The target is a DUF732 domain-containing protein from Synechococcus.

Target sequence: MSSPMRAKPSSLLNSVKSDPGRAEQLCQQFNVINASGHSVYSSTGLGQVASSQELTTSDAEILITYVVGLHCPNVT

Starting nanobody binder, numbered sequentially along the chain: EVQLVESGGGLVQAGGSLRLSCVASGITLSEHPIAWYRQPPGNERDWVATIRKDIILYADSVKGRFTVSRDNAKNTLYLQMNSLEPEDTATYYCWDQGSNIWGQGTLVTVSS

Co-folded model of the target and the binder:
Amino acid sequence: MSSPMRAKPSSLLNSVKSDPGRAEQLCQQFNVINASGHSVYSSTGLGQVASSQELTTSDAEILITYVVGLHCPNVT
Amino acid sequence: EVQLVESGGGLVQAGGSLRLSCVASGITLSEHPIAWYRQPPGNERDWVATIRKDIILYADSVKGRFTVSRDNAKNTLYLQMNSLEPEDTATYYCWDQGSNIWGQGTLVTVSS
């Protein structure tokens, strides 16, 4: 097995793939988190994204990673 | 200071394989979100894959053909590229999200 990392259900990422406006809104939220002095992966950043998206923090990490990679590679 | 240095690019025939390396200094790769991007000639930079802790995500165009791995002892990120197609021709970059630093890139050319 070349990848030991767990796979995330495609339904989480499909909601962003099928809604480009949602991806842009997420990037805006991530920029606001950065402007407040926090990484999107900090406890504060993860907490805000998990709460606003009604996700576990684990699912929020996956969503952030996908959206930043594909749509907003300046987010930290 | 953060530095990322890619290597391993070259000329390869379609259907072939190539392994890229990204050697990092100034960060610990296991603790930072690190990504591979590629820029085809005359085109925008495209996301390829990201690794963060136990999460590995791939762009749909490379899923099943490319594999990211990490050697923490060497602080090195790898991109194993299999079943290469001419459309994979690009300069490949690694990117550290935490510091927003890019490597200089390594050129991969896939000929038919």

Every structure described here, and every gain, loss or neutral result, is a computational estimate rather than a measurement.

## Trial 1: T50N

The binder's Thr50, in CDR2, rests against the target's helix residue Thr65, so what does the swap T50N do?

The modelled interface deteriorates sharply, and the starting design remains the running best. The variant cannot be placed reliably on the target. Asparagine lacks threonine's methyl group and brings a polar amide, which may fit this contact poorly.

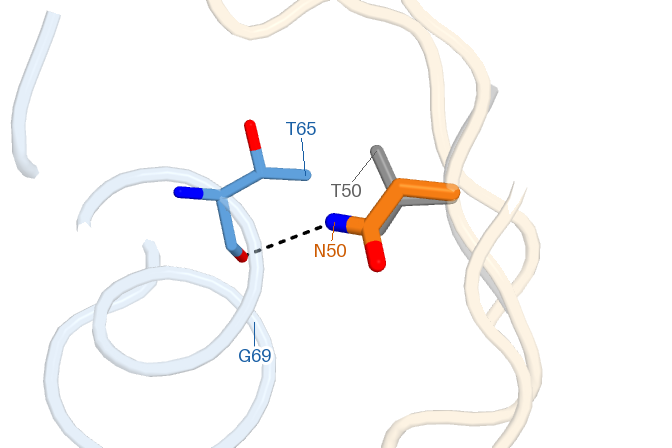
T50N is shown near target Thr65 and Gly69, with the old side chain gray, the new one orange and target residues blue. Each close-up shows one of several predicted models, with close polar atoms joined by dashes; only those that persist from model to model count as bonds in the text.

## Trial 2: R52S

What happens with R52S, given that the binder's Arg52 in CDR2 lies against target Tyr41 and Glu61 and forms a salt bridge with the latter?

This design is far inferior to the running best by the score. No dependable binding arrangement emerges. Serine is probably too short to span the aromatic ring and the acidic side chain that arginine reaches.

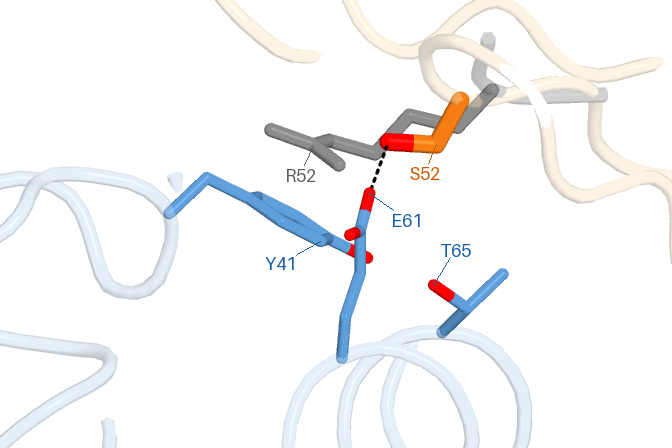
R52S is shown with target Tyr41, Glu61 and Thr65.

## Trial 3: R52V

How does R52V fare, putting a branched hydrophobic residue where the binder's Arg52 meets target Tyr41 and Glu61?

The swap is expected to hurt greatly and is dropped. Val52 touches target Glu61 and Thr65, but the Tyr41 contact and the salt bridge disappear. Losing the ring while offering the acid no polar partner is a likely cause.

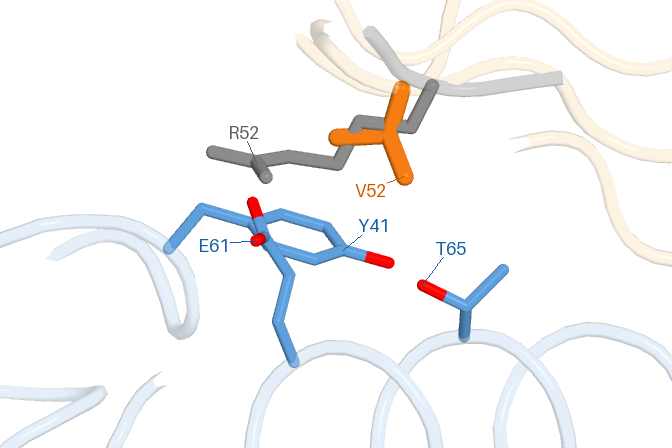
R52V appears beside target Tyr41, Glu61 and Thr65.

## Trial 4: R52M

And R52M, which sets a long, flexible, uncharged side chain in arginine's place by target Tyr41 and Glu61?

Against the running best, the modelled interface deteriorates severely. The variant's position is too uncertain to assign contacts. Length alone seems insufficient, perhaps because methionine cannot donate a hydrogen bond to the target's glutamate.

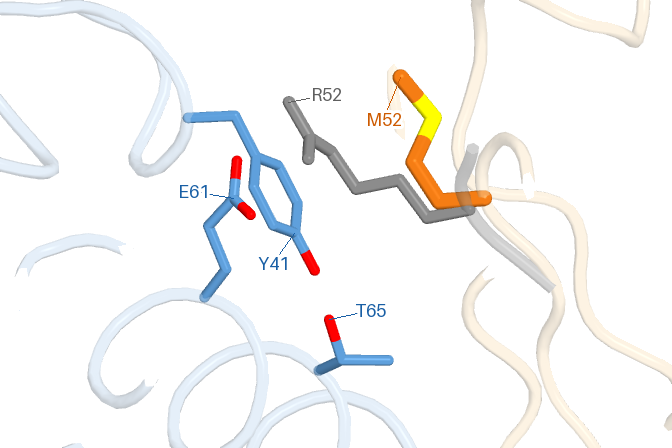
R52M is overlaid on the earlier design's pose, with target Tyr41, Glu61 and Thr65.

## Trial 5: I56R

The binder's Ile56 in CDR2 has no lasting contact with the target; what follows from I56R?

By the score, the variant is far inferior to the running best. Arg56 finds no stable partner either, but the binder shifts, and its Gln97 trades packing against target Val75 for Tyr41. The effect is presumably indirect, with isoleucine helping to position the binder residues around it.

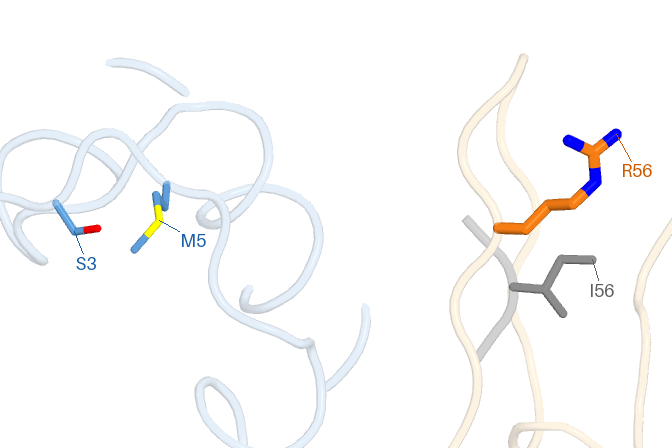
I56R is drawn with target Ser3 and Met5.

## Trial 6: K53N

What comes of K53N, at a CDR2 lysine that only grazes target Glu61?

It is expected to hurt, so the starting design stays. Asn53 still only brushes Glu61, while binder Gln97 gains contact with target Thr76. These contacts do not explain the loss, though lysine may supply some longer-range attraction to the glutamate.

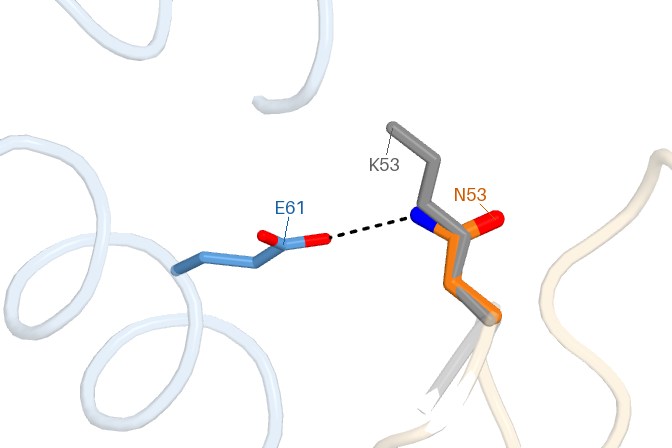
K53N is shown next to target Glu61.

## Trial 7: I55V

The binder's Ile55 in CDR2 sits against Glu61 and Ile62 on the target helix, so how does trimming it with I55V turn out?

The modelled interface deteriorates greatly relative to the running best. No trustworthy placement is found for the variant. Valine is just one carbon smaller, which suggests that reach matters at this hydrophobic contact.

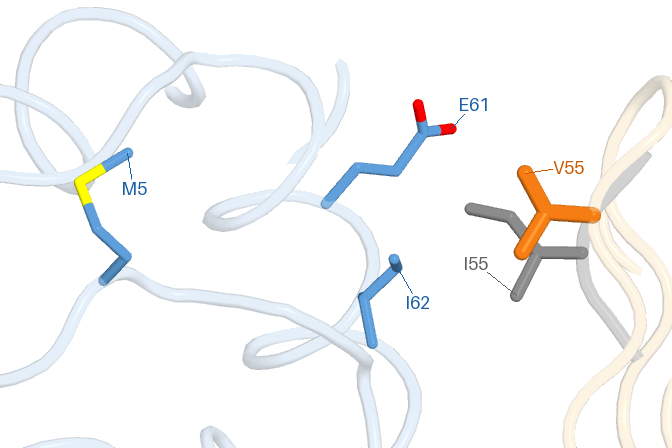
I55V appears with target Met5, Glu61 and Ile62.

## Trial 8: I55L

What about I55L, which keeps the size of the side chain touching target Glu61 and Ile62 but moves its branch point?

The modelled interface improves, and I55L is carried forward in the new running best. Leu55 retains both contacts and adds target Thr65. Branching farther from the backbone probably lets it lie more fully along the helix.

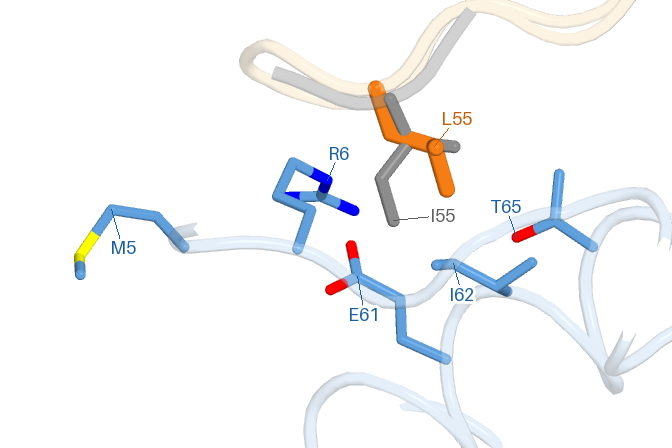
I55L is shown among target Met5, Arg6, Glu61, Ile62 and Thr65.

## Trial 9: L55D

With binder Leu55 now against target Glu61, Ile62 and Thr65, what is the effect of L55D?

The result is far inferior by the score, and leucine stays. How this variant would sit on the target is unresolved. Aspartate removes hydrophobic surface and would bring a negative charge near Glu61, both plausible penalties.

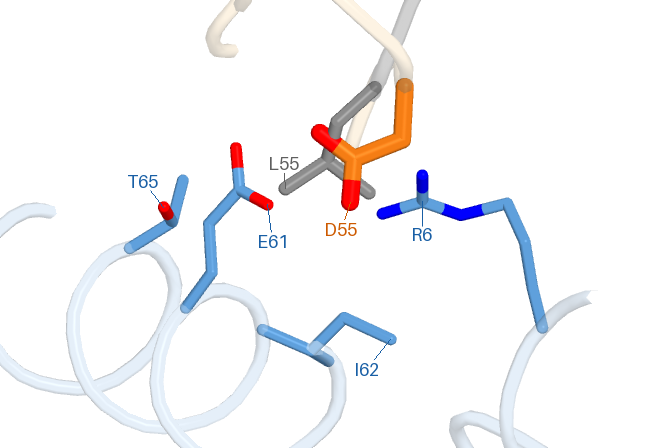
L55D is overlaid on the earlier design's pose, with target Arg6, Glu61, Ile62 and Thr65.

## Trial 10: L57T

In the running best, Leu57 of CDR2 leans on target Thr65 and Tyr66; where does L57T lead?

This swap is expected to hurt badly and is not kept. The prediction settles on no reliable complex. Threonine, shorter and more polar, probably cannot cover the nonpolar helix surface as leucine does.

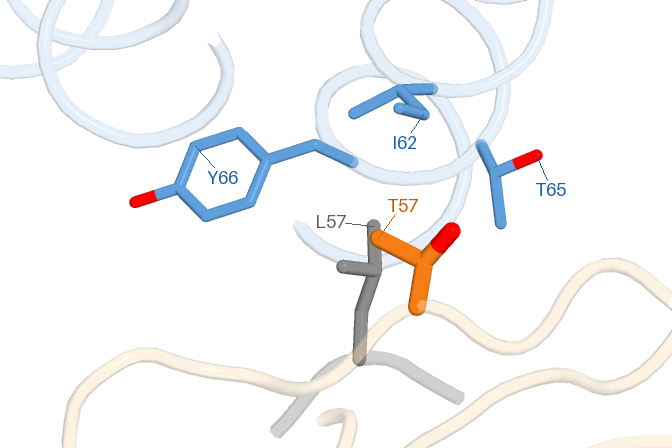
L57T is drawn beside target Ile62, Thr65 and Tyr66.

## Trial 11: D54N

The binder's Asp54 in CDR2 pairs with target Arg6 in the starting design but has no persistent contact in the running best. What does D54N do?

The modelled interface is essentially unchanged, and aspartate stays. Asn54 has no regular partner either. With the salt bridge already absent, the charge at this position appears to matter little.

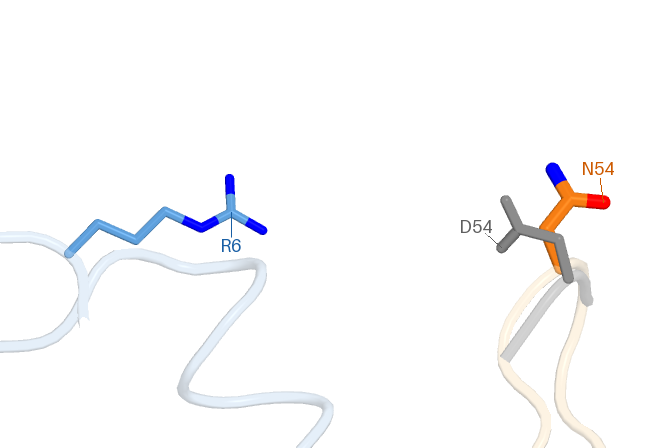
D54N is shown with target Arg6.

## Trial 12: G98L

Gly98 in the binder's CDR3 just brushes target Thr76, so what results from adding a side chain with G98L?

The variant is superior by the score, making I55L+G98L the running best. Leu98 makes only glancing contact with target Ser39 and Thr76, too little to explain the gain. Replacing a flexible glycine might steady the binder's loop.

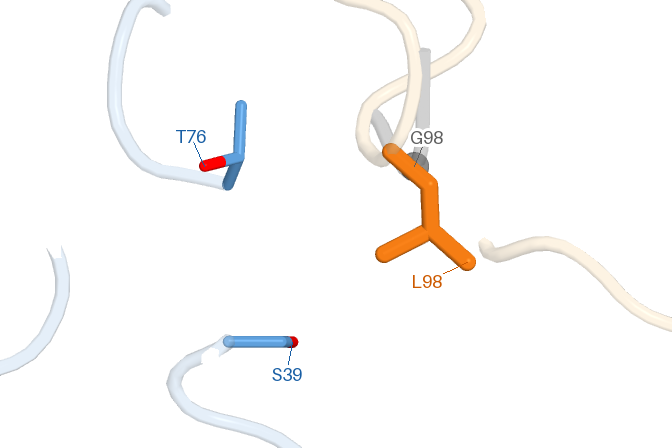
G98L appears near target Ser39 and Thr76.

## Trial 13: T50V

How does T50V fare, preserving the shape of binder Thr50 against target Thr65 while exchanging its hydroxyl for a methyl group?

The modelled interface deteriorates steeply from the running best. Val50 still touches Thr65. Elsewhere, binder Leu55 loses target Glu61, binder Gln97 gains target Val68, and binder Lys63 comes near the similarly charged target Lys17. Taken with T50N, this suggests that the site needs both threonine's shape and its hydroxyl.

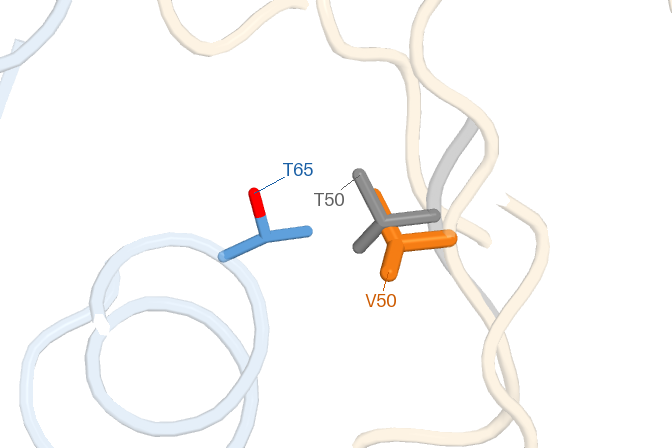
T50V is shown against target Thr65.

## Trial 14: R52Y

What if R52Y puts an aromatic ring where binder Arg52 contacts target Tyr41 and makes its salt bridge to Glu61?

The design is about level with the running best by the score, so arginine stays. Tyr52 touches both target residues without a salt bridge. Binder Leu55 loses its Glu61 contact, and binder Lys63 approaches target Lys17. Spanning Tyr41 and Glu61 with a polar-tipped side chain may count for more than positive charge.

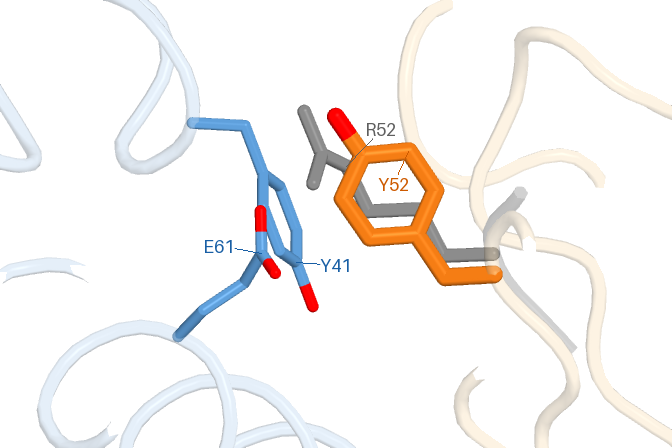
R52Y is drawn with target Tyr41 and Glu61.

## Trial 15: N100Q

The binder's Asn100 in CDR3 skims target Pro73 and Thr76; what does lengthening it with N100Q bring?

It is expected neither to help nor to hurt appreciably, and is not adopted. Gln100 hydrogen-bonds to the target's Pro73 backbone and touches Asn74 and Thr76. Binder Gln97 exchanges target Tyr41 for Val68, while binder Tyr37 and Trp95 lose target Pro73 and Val68, respectively. The gains and losses seem to cancel.

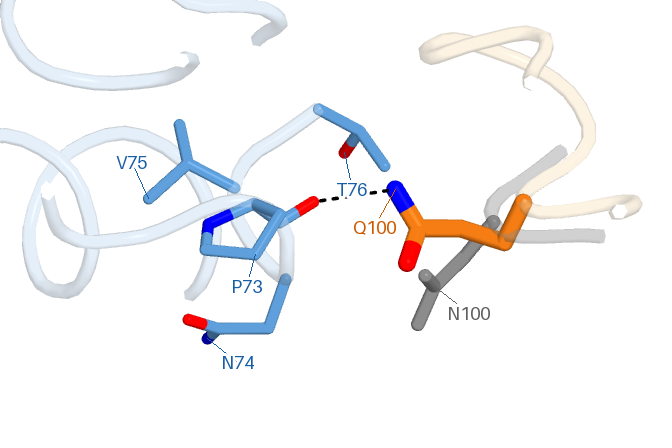
N100Q appears alongside target Pro73, Asn74, Val75 and Thr76.

## Trial 16: Q97H

Gln97 in CDR3 touches target Tyr41 and hydrogen-bonds to the backbone of target Val75. How does Q97H compare?

It is far inferior by the score, and glutamine stays. His97 contacts target Tyr41, Val68 and Thr76, with its hydrogen bond going to the Thr76 backbone instead. The bond to Val75 may be an anchor that the rigid ring cannot reproduce and extra packing cannot replace.

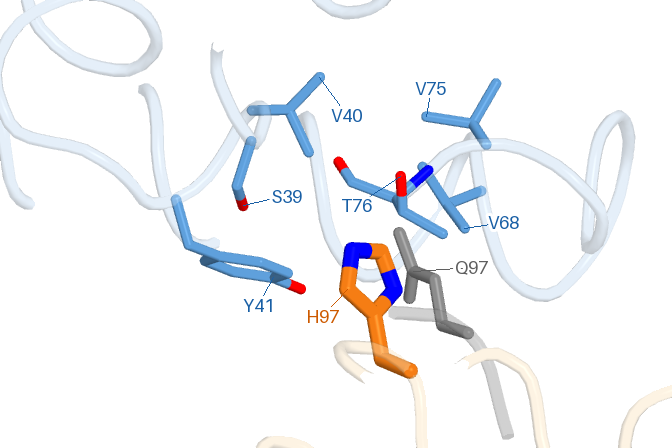
Q97H is shown among target Ser39, Val40, Tyr41, Val68, Val75 and Thr76.

## Trial 17: W95L

What follows from W95L, where the binder's Trp95 in CDR3 lies against target Val68 and Pro73?

The modelled interface improves, and the running best becomes I55L+W95L+G98L. Leu95 only grazes Pro73. Binder Gln97, however, leaves target Tyr41, settles against Val68 and adds a hydrogen bond to the Pro73 backbone. Removing the bulky ring plausibly gives glutamine room to engage the target's C-terminal loop.

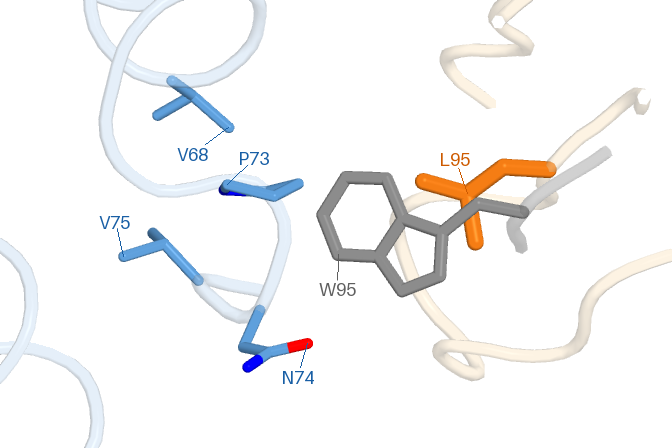
W95L is drawn with target Val68, Pro73, Asn74 and Val75.

## Trial 18: L57F

The binder's Leu57 now meets target Ile62, Thr65 and Tyr66, so what does the larger side chain of L57F do?

The swap is expected to hurt and is set aside. Phe57 keeps those contacts, and binder Arg52 gains a hydrogen bond to the target's Tyr41 backbone. Yet binder Leu55 loses its packing against target Glu61, Ile62 and Thr65. The ring probably crowds its neighbour off the helix.

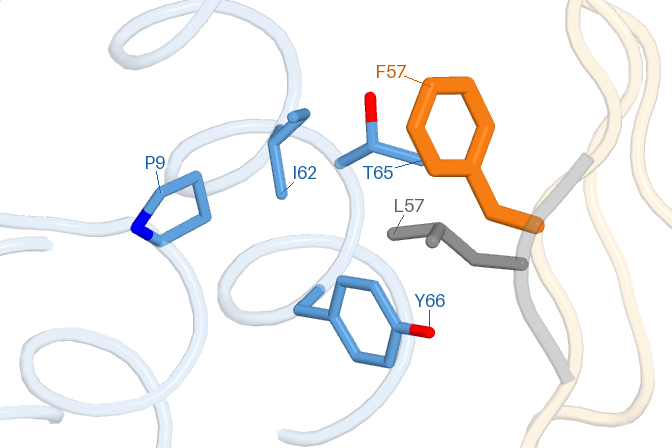
L57F appears with target Pro9, Ile62, Thr65 and Tyr66.

## Trial 19: R52N

How does R52N turn out, with a short amide replacing the binder arginine that touches target Tyr41 and pairs with Glu61?

The modelled interface holds about steady, and the running best keeps arginine. Asn52 touches Tyr41 and hydrogen-bonds to target Glu61 and Thr65. Binder Lys53 takes up the salt bridge to Glu61, and binder Gln97 and Leu98 reach Tyr41, while binder Leu55 and Leu57 lose target Glu61 and Ile62, respectively. The new polar network appears to compensate for the missing arginine.

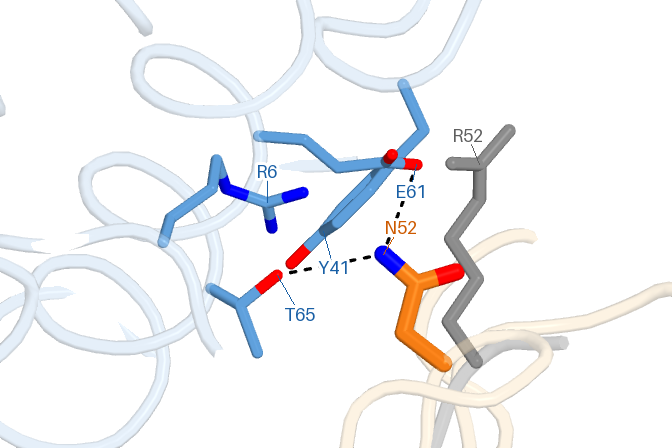
R52N is shown with target Arg6, Tyr41, Glu61 and Thr65.

## The resulting design

Which design is best overall?

It is I55L+W95L+G98L, far superior to the start by the score and with a confidently predicted interface.

Its sequence: EVQLVESGGGLVQAGGSLRLSCVASGITLSEHPIAWYRQPPGNERDWVATIRKDLILYADSVKGRFTVSRDNAKNTLYLQMNSLEPEDTATYYCLDQLSNIWGQGTLVTVSS

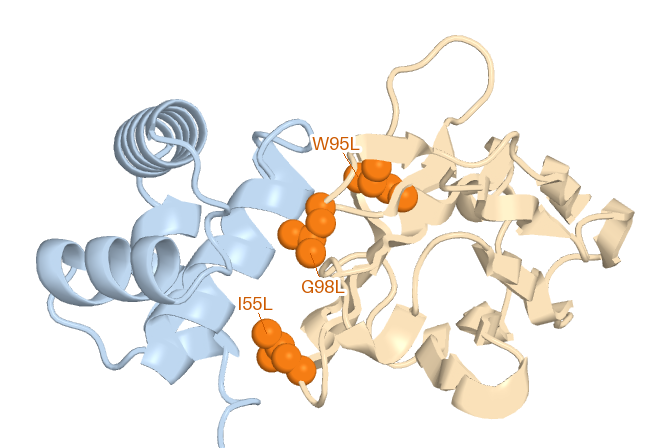
The whole final complex is shown with the target pale blue, the binder pale orange and the side chains that differ from the start as orange spheres.

What does this target want from a binder?

Along the target helix from Glu61 to Tyr66, the predictions favor closely fitted CDR2 side chains: threonine at binder position 50 and leucines at 55 and 57. Position 52 does best with a polar group and contact with both target Tyr41 and Glu61. Arginine provides this, and tyrosine and asparagine roughly match it in the later designs where they are tried.

At the target's C-terminal loop, the predictions favor binder Gln97 bonding to the backbone of Pro73 and Val75, with leucines nearby at 95 and 98. The modelled interface also rests on positions these trials leave untested: binder Pro33 against target Tyr41, binder Tyr37 against Gly69 and Pro73, binder Trp47 against Tyr66, Gly69 and Leu70, and binder Asp60 paired with Lys17.

In the binder, the predictions argue against asparagine or valine at 50, serine, valine or methionine at 52, a shorter or acidic residue at 55, threonine or phenylalanine at 57, and histidine at 97. They also disfavor K53N and I56R, even though those positions make little or no direct contact with the target.